# An antibody Fv against a RelE/ParE family toxin

The surface covered by this antibody Fv was a mostly helical patch on a bacterial type II toxin-antitoxin system RelE/ParE family toxin. It combined a neighbouring strand, a hydrophobic hollow, and a rim of acidic residues and tyrosines. All structures and outcomes here are model predictions, and none was checked by experiment.

Target sequence: MVAELIIAPEAQQDVDEAYYWYENRRLGLGEEFLGCVDACIQAICRMPELHSKVHEEYRRALVRRFPYAIFYEYTGGKVTVYCIFHASRDPKKWRNRLV

Starting design: VH: QVQLTESGPGLVAPSQSLSITCTVSGFGSVFYKDHWVRQPPGKGLEWLVVIDTDGDTYYNSALKSRLSISKDNSKSQVFLKMNSLQTDDTAMYYCARINYTHYWGQGTTLTVSS VL: DIELTQSPATLSVTPGDSVSLSCRASQSVSYYLHWYQQKSHESPRLLIKYAKLLTSGIPSRFSGSGSGTDFTLSINSVETEDFGMYFCQQIKSNESTFGGGTKLEIK

Numbering runs sequentially along each chain rather than following an antibody scheme. Binder residues are marked heavy or light, and all others belong to the target. At the start, heavy Phe31 lay against target Ile7, Val15, Val37 and Ile41, heavy Tyr100 reached target Asp16, and the light chain covered target Tyr19 and Tyr20. Each step was compared with the parent, the best design up to that point.

## 1. Heavy Y100K/light Y50L

Heavy Y100K/light Y50L was predicted to impair binding severely. Heavy Tyr100, in CDR-H3, had hydrogen-bonded to target Gln12 and Asp16 while resting against Val15, Tyr19 and Leu34. Light Tyr50, in CDR-L2, had leaned on target Tyr19 and Tyr20. With both rings gone, the complex could not be modelled reliably, so neither swap could be singled out.

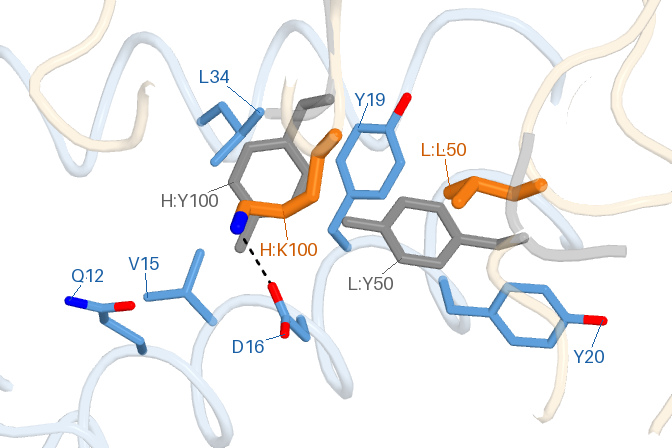
Heavy Y100K/light Y50L near target Gln12, Asp16, Tyr19 and Tyr20, with old side chains gray, new ones orange and target residues blue. The close-ups each come from a single predicted structure, whose polar contacts are dashed; the text counts only contacts that most of the models share.

## 2. Heavy N99I/Y100D

Heavy N99I/Y100D was predicted to impair binding greatly. Heavy Asp100 still met target Tyr19 and Leu34, but it lacked the tyrosine's hydrogen bonds and put a negative charge beside target Asp16. Light Tyr32 also lost its bond to that aspartate. Since heavy position 99 had hardly touched the target, the lost ring and charge repulsion were the likelier causes.

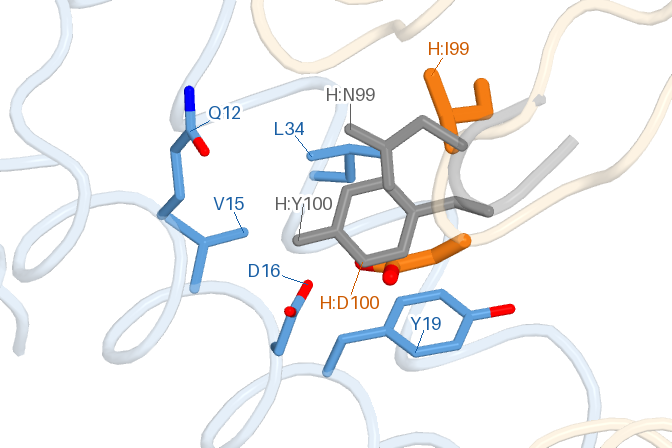
Heavy N99I/Y100D with target Gln12, Asp16, Tyr19 and Leu34.

## 3. Light Y32R/K52I

Light Y32R/K52I left predicted binding about the same. In CDR-L1, light Arg32 replaced a hydrogen bond to target Asp16 with a salt bridge, while light Ile52 lay against target Tyr20 as the lysine had. One polar partner for the aspartate seemed roughly as good as another, and the parent stayed.

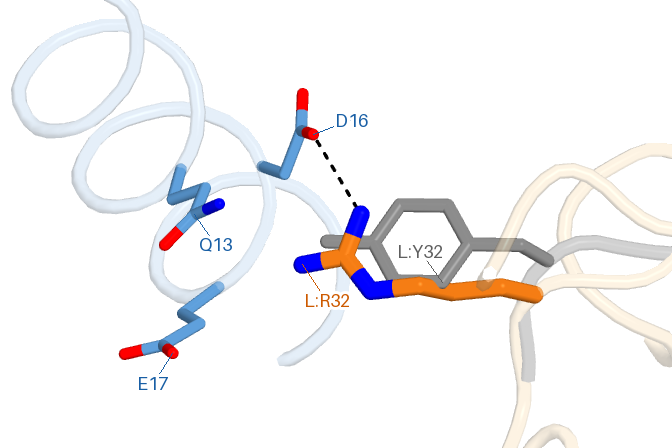
Light Y32R with target Gln13, Asp16 and Glu17.

## 4. Light Y31R/Y50N

Predicted binding hardly changed with light Y31R/Y50N. Light Arg31 kept contact with target Tyr20 and added a salt bridge to Asp16. The smaller light Asn50 no longer reached target Tyr19, and heavy Tyr100 lost its hydrogen bond to target Gln12, so gains and losses may have cancelled. That light Tyr50 could be replaced here pointed toward heavy Y100K as the main problem in step 1.

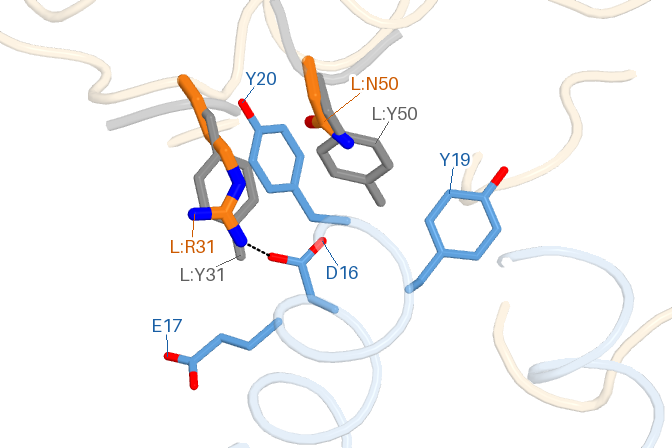
Light Y31R/Y50N with target Asp16, Tyr19 and Tyr20.

## 5. Heavy V30Q/light Y31L

Heavy V30Q/light Y31L was predicted to improve binding. Heavy Gln30, in CDR-H1, kept the contact with target Leu5 and the backbone hydrogen bond to Asp38, but gave up Ile41. Light Leu31 rested on target Tyr20 as before. The gains appeared nearby: heavy Ser29 and Phe31 both reached target Leu34, and heavy Phe31 also met Gln12. The loop may have settled better, though the two swaps were not separated. This design became the parent.

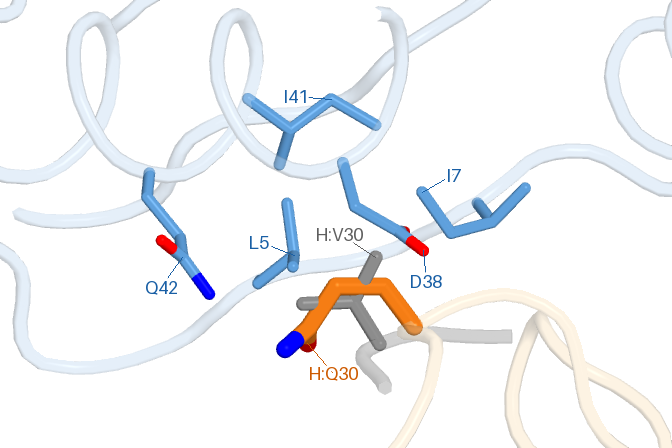
Heavy V30Q with target Leu5, Asp38 and Ile41.

## 6. Heavy K33V/light K52I

A large impairment of binding was predicted for heavy K33V/light K52I, and no dependable complex emerged. Heavy Lys33 had only grazed target Gln12, and light Lys52 only grazed target Tyr20, so the contacts did not explain it. Because light K52I had been tolerated in step 3, suspicion fell on the branched heavy Val33, which may have disturbed CDR-H1.

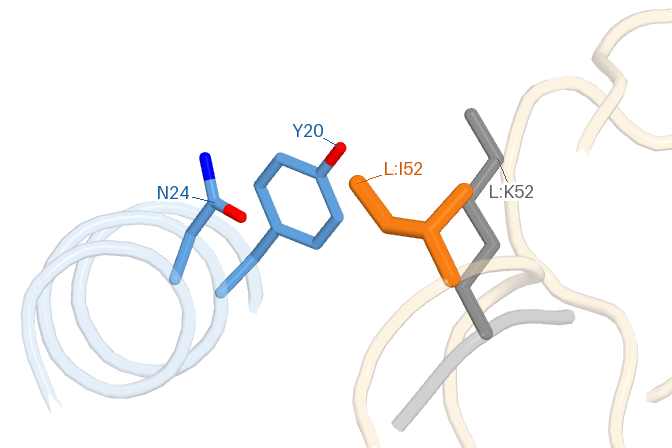
Light K52I with target Tyr20 and Asn24.

## 7. Heavy Q30V/light L53I

Heavy Q30V/light L53I was predicted to impair binding. The restored heavy Val30 regained target Ile41, but the contacts that heavy Ser29 and Phe31 had gained in step 5 disappeared. In CDR-L2, light Ile53 kept target Tyr19 and Glu23 while losing Tyr20 and Asn24. Either set of losses could have been responsible.

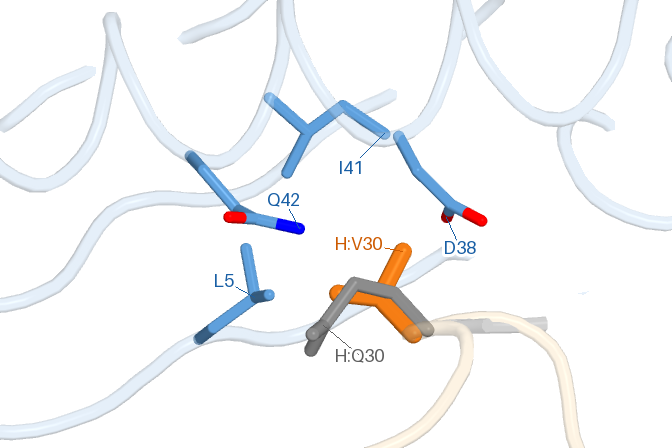
Heavy Q30V with target Leu5, Asp38 and Ile41.

## 8. Heavy Y32E/T53P

The model predicted that heavy Y32E/T53P would impair binding. Heavy Thr53, in CDR-H2, had packed against target Ile7 and hydrogen-bonded to its backbone. Proline has neither a hydroxyl nor a backbone NH, and it made no lasting contact. Nor did heavy Glu32, but the tyrosine there had only brushed target Gln12, so losing the hold on the strand probably mattered more.

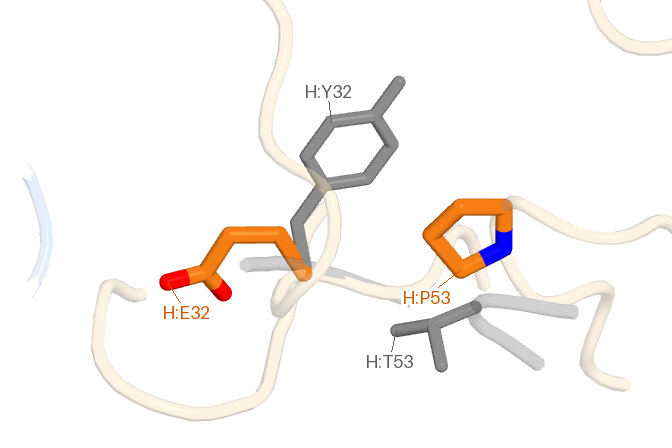
Heavy Y32E/T53P, with the old binder laid onto the new pose and no target residue close enough to draw.

## 9. Heavy T101R/light K52I

With heavy T101R/light K52I, binding was predicted to be impaired. Heavy Arg101 turned a glancing contact with target Glu31 into a salt bridge, and light Ile52 lay against target Tyr20. Meanwhile heavy Ser29 left target Leu34 and heavy Phe31 left Gln12. Glu31 had been paired with light Lys49 in the starting design, so another cation may have offered too little to offset those losses.

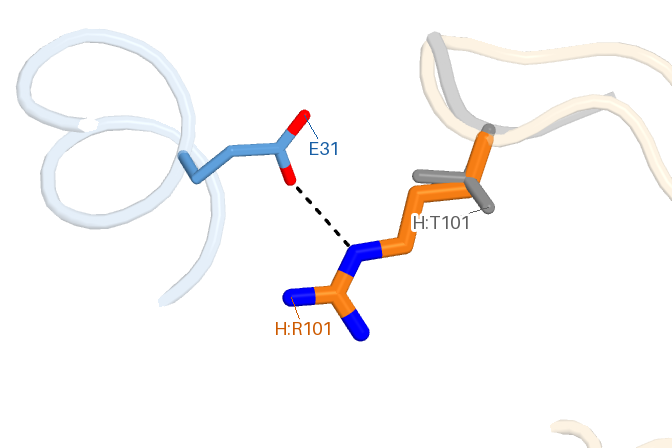
Heavy T101R with target Glu31.

## 10. Heavy S29W/D54I

Heavy S29W/D54I was predicted to impair binding sharply. Heavy Trp29 covered target Leu34 and Asp38 but lost the serine's hydrogen bond to the latter. Heavy Ile54 touched target Ile6 and Pro9, yet the backbone-to-backbone bonds from heavy positions 53 and 54 to target Ile7 were gone. Added hydrophobic bulk apparently could not replace well-placed polar contacts.

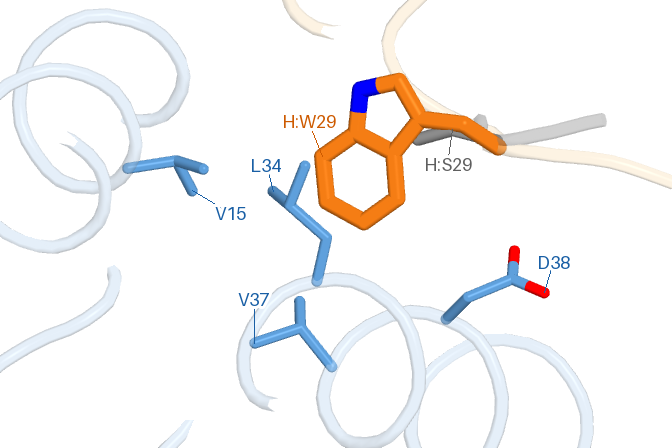
Heavy S29W with target Val15, Leu34, Val37 and Asp38.

## 11. Heavy S29F/D54L

For heavy S29F/D54L, the prediction was a major impairment of binding. Heavy Phe29 scarcely reached target Asp38 and, unlike serine, had no hydroxyl to offer it. Heavy Leu54 spread over target Ile6, Ile7 and Pro9, while heavy positions 53 and 54 both lost their hydrogen bonds to the Ile7 backbone. As in step 10, either swap could have done the damage.

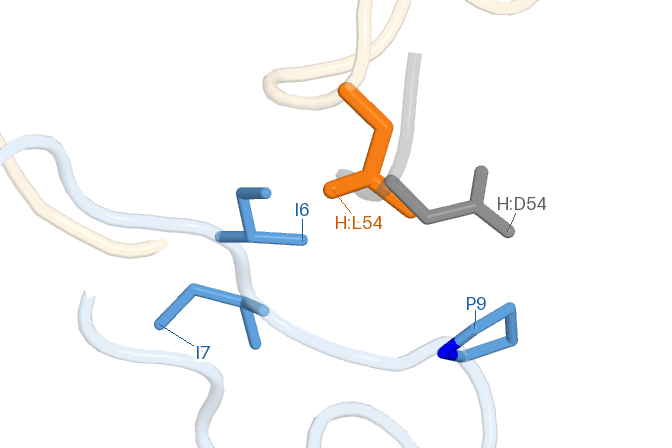
Heavy D54L with target Ile6, Ile7 and Pro9.

## 12. Light L31F/K52N

Light L31F/K52N was predicted to improve binding. Where leucine had touched only target Tyr20, the broader ring of light Phe31 also reached Asp16 and Glu17. Light Asn52 packed against target Tyr20 and hydrogen-bonded to it, replacing the lysine's marginal contact. Light Tyr50 lost a bond to target Asp16 but regained Tyr19. Both swaps plausibly helped cover this helix face, and both were carried into the new parent.

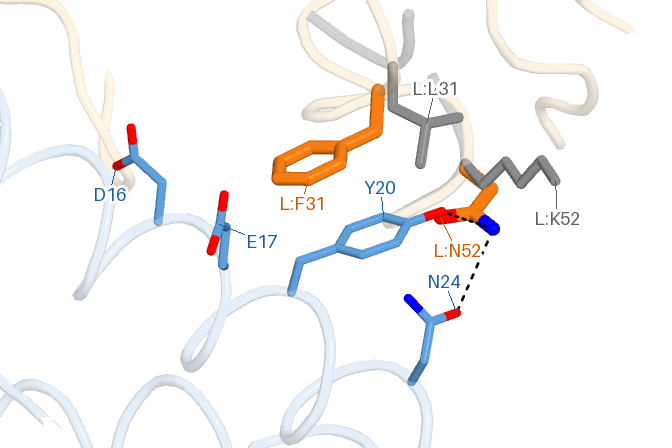
Light L31F/K52N with target Asp16, Glu17 and Tyr20.

## 13. Heavy Q30V/light L53I

On the new parent, heavy Q30V/light L53I was predicted to impair binding. This time light Ile53 kept the leucine's contacts, which shifted suspicion to heavy Val30. Although the valine added target Ile7 and Ile41, heavy Ser29 lost target Leu34, heavy Phe31 lost Ile84, and heavy Thr53 lost its hydrogen bond to the Ile7 backbone.

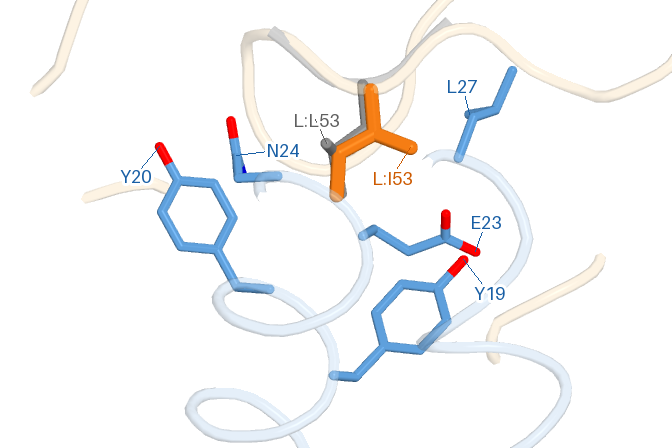
Light L53I with target Tyr19, Tyr20 and Glu23.

## 14. Heavy D54L/D56N

Heavy D54L/D56N was predicted to impair binding markedly. Heavy Leu54 lay against target Ile6, Ala8 and Pro9 without the backbone bond to Ile7, and heavy Thr53 stopped packing against target Ile7 and Gln12. Heavy position 56 made no steady contact before or after. With heavy Ser29 retained this time, the result suggested that a bulky hydrophobe at heavy 54 was harmful in itself.

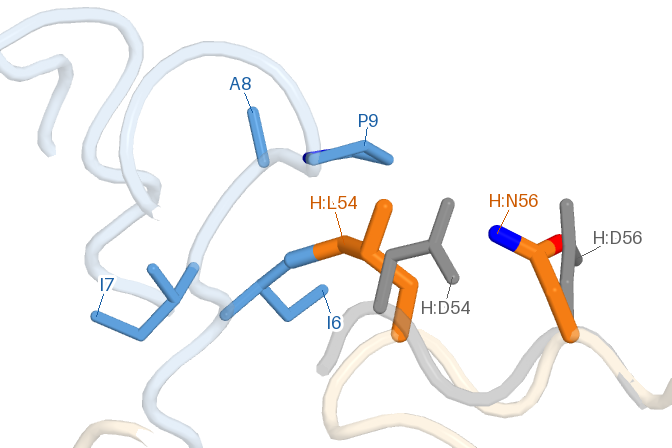
Heavy D54L/D56N with target Ile6, Ile7, Ala8 and Pro9.

## 15. Heavy Q30V/I98L

Impaired binding was predicted for heavy Q30V/I98L. Heavy position 98 had no stable contact with either side chain. Heavy Val30 touched more of the target than glutamine had, adding Ile7, Asp38 and Ile41, but heavy Ser29 lost target Leu34 and heavy Phe31 lost Gln12 and Ile84. The valine's own packing seemed to come at its neighbours' expense.

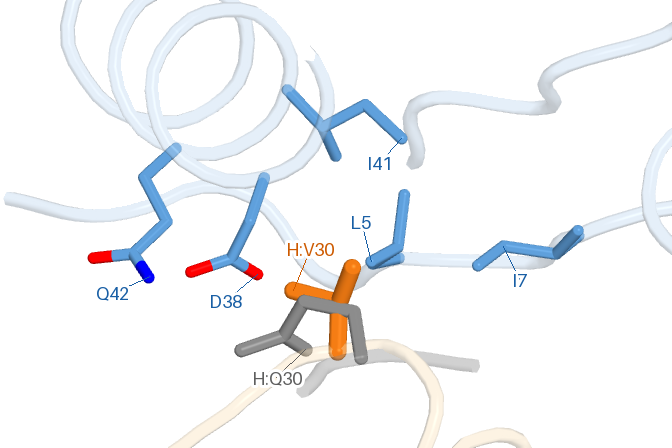
Heavy Q30V with target Leu5, Ile7, Asp38 and Ile41.

## 16. Heavy Q30V/K33R

Heavy Q30V/K33R was predicted to impair binding. Heavy Arg33 lacked even the lysine's faint contact with target Gln12. Heavy Val30 regained target Ile41, while heavy Ser29 lost Leu34, heavy Phe31 lost Ile84 and heavy Thr53 lost its bond to the Ile7 backbone. Every return to valine had fared worse, whatever accompanied it, suggesting that glutamine positioned the loop better.

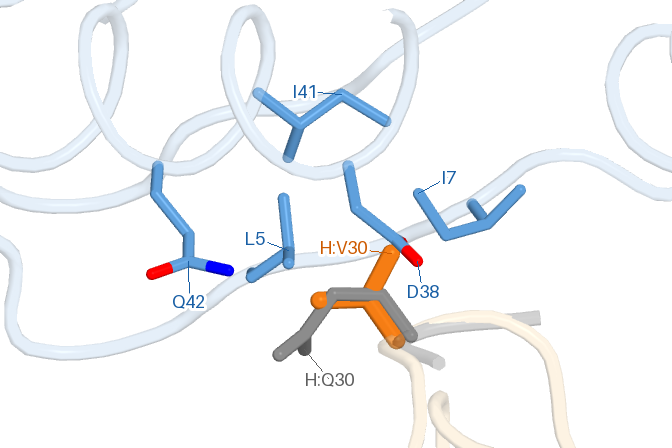
Heavy Q30V with target Leu5, Asp38 and Ile41.

## 17. Heavy D54S/N99S

Heavy D54S/N99S was predicted to leave binding essentially unchanged, and the parent stayed. Heavy position 99 remained without steady contact. Heavy Ser54 only skimmed target Ile6 and Ile7, giving up the backbone bond, and heavy Thr53 lost its packing on target Ile7 and Gln12. Those losses alone therefore could not explain step 14. Side-chain bulk or hydrophobicity at heavy 54 fitted the results better.

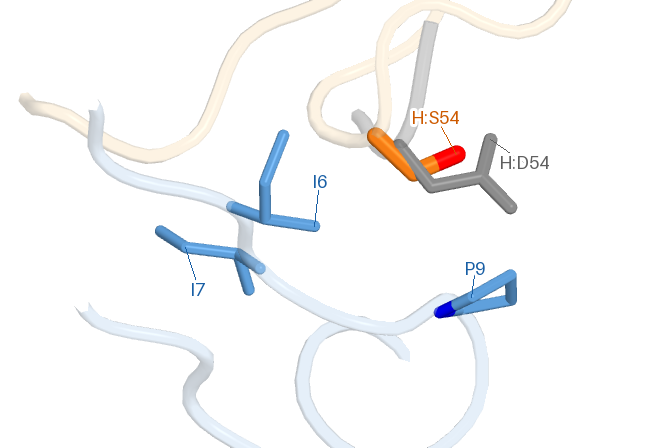
Heavy D54S with target Ile6, Ile7 and Pro9.

## The resulting design

The best design came from step 12 and differed from the start by heavy V30Q and light Y31F/K52N. It was predicted to bind far better than the starting design, and its interface was modelled with confidence.

Final design: VH: QVQLTESGPGLVAPSQSLSITCTVSGFGSQFYKDHWVRQPPGKGLEWLVVIDTDGDTYYNSALKSRLSISKDNSKSQVFLKMNSLQTDDTAMYYCARINYTHYWGQGTTLTVSS VL: DIELTQSPATLSVTPGDSVSLSCRASQSVSFYLHWYQQKSHESPRLLIKYANLLTSGIPSRFSGSGSGTDFTLSINSVETEDFGMYFCQQIKSNESTFGGGTKLEIK

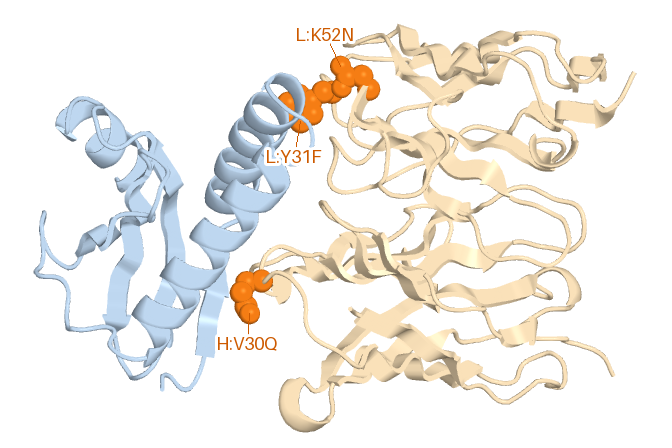
The whole final complex, with the target pale blue, the binder pale orange and side chains that differ from the start as orange spheres.

## What this target wants from a binder

The predictions favored two aromatic anchors. Heavy Tyr100 combined packing on target Val15, Tyr19 and Leu34 with hydrogen bonds to Gln12 and Asp16, and designs with a charge in its place fared far worse. Heavy Phe31, never itself swapped, occupied the hollow formed by target Ile7, Val15, Val37, Ile41 and Ile84.

Around that hollow, the predictions favored polar residues: heavy Ser29 to bond with target Asp38, glutamine over valine at heavy 30, and heavy Thr53 against the target Ile7 backbone. Heavy 54 suited a small polar side chain, either aspartate or serine.

On the light chain, they favored covering target Tyr19 and Tyr20 with light Phe31, Tyr50 and Leu53, with light Asn52 supplying a hydrogen bond. Light Tyr32 and Lys49 provided partners for target Asp16 and Glu31.

The swaps to avoid, although always tested in pairs, were large hydrophobes at heavy 29 or 54, proline at heavy 53, valine at heavy 33, and an acid beside target Asp16. No design that added an arginine salt bridge improved predicted binding.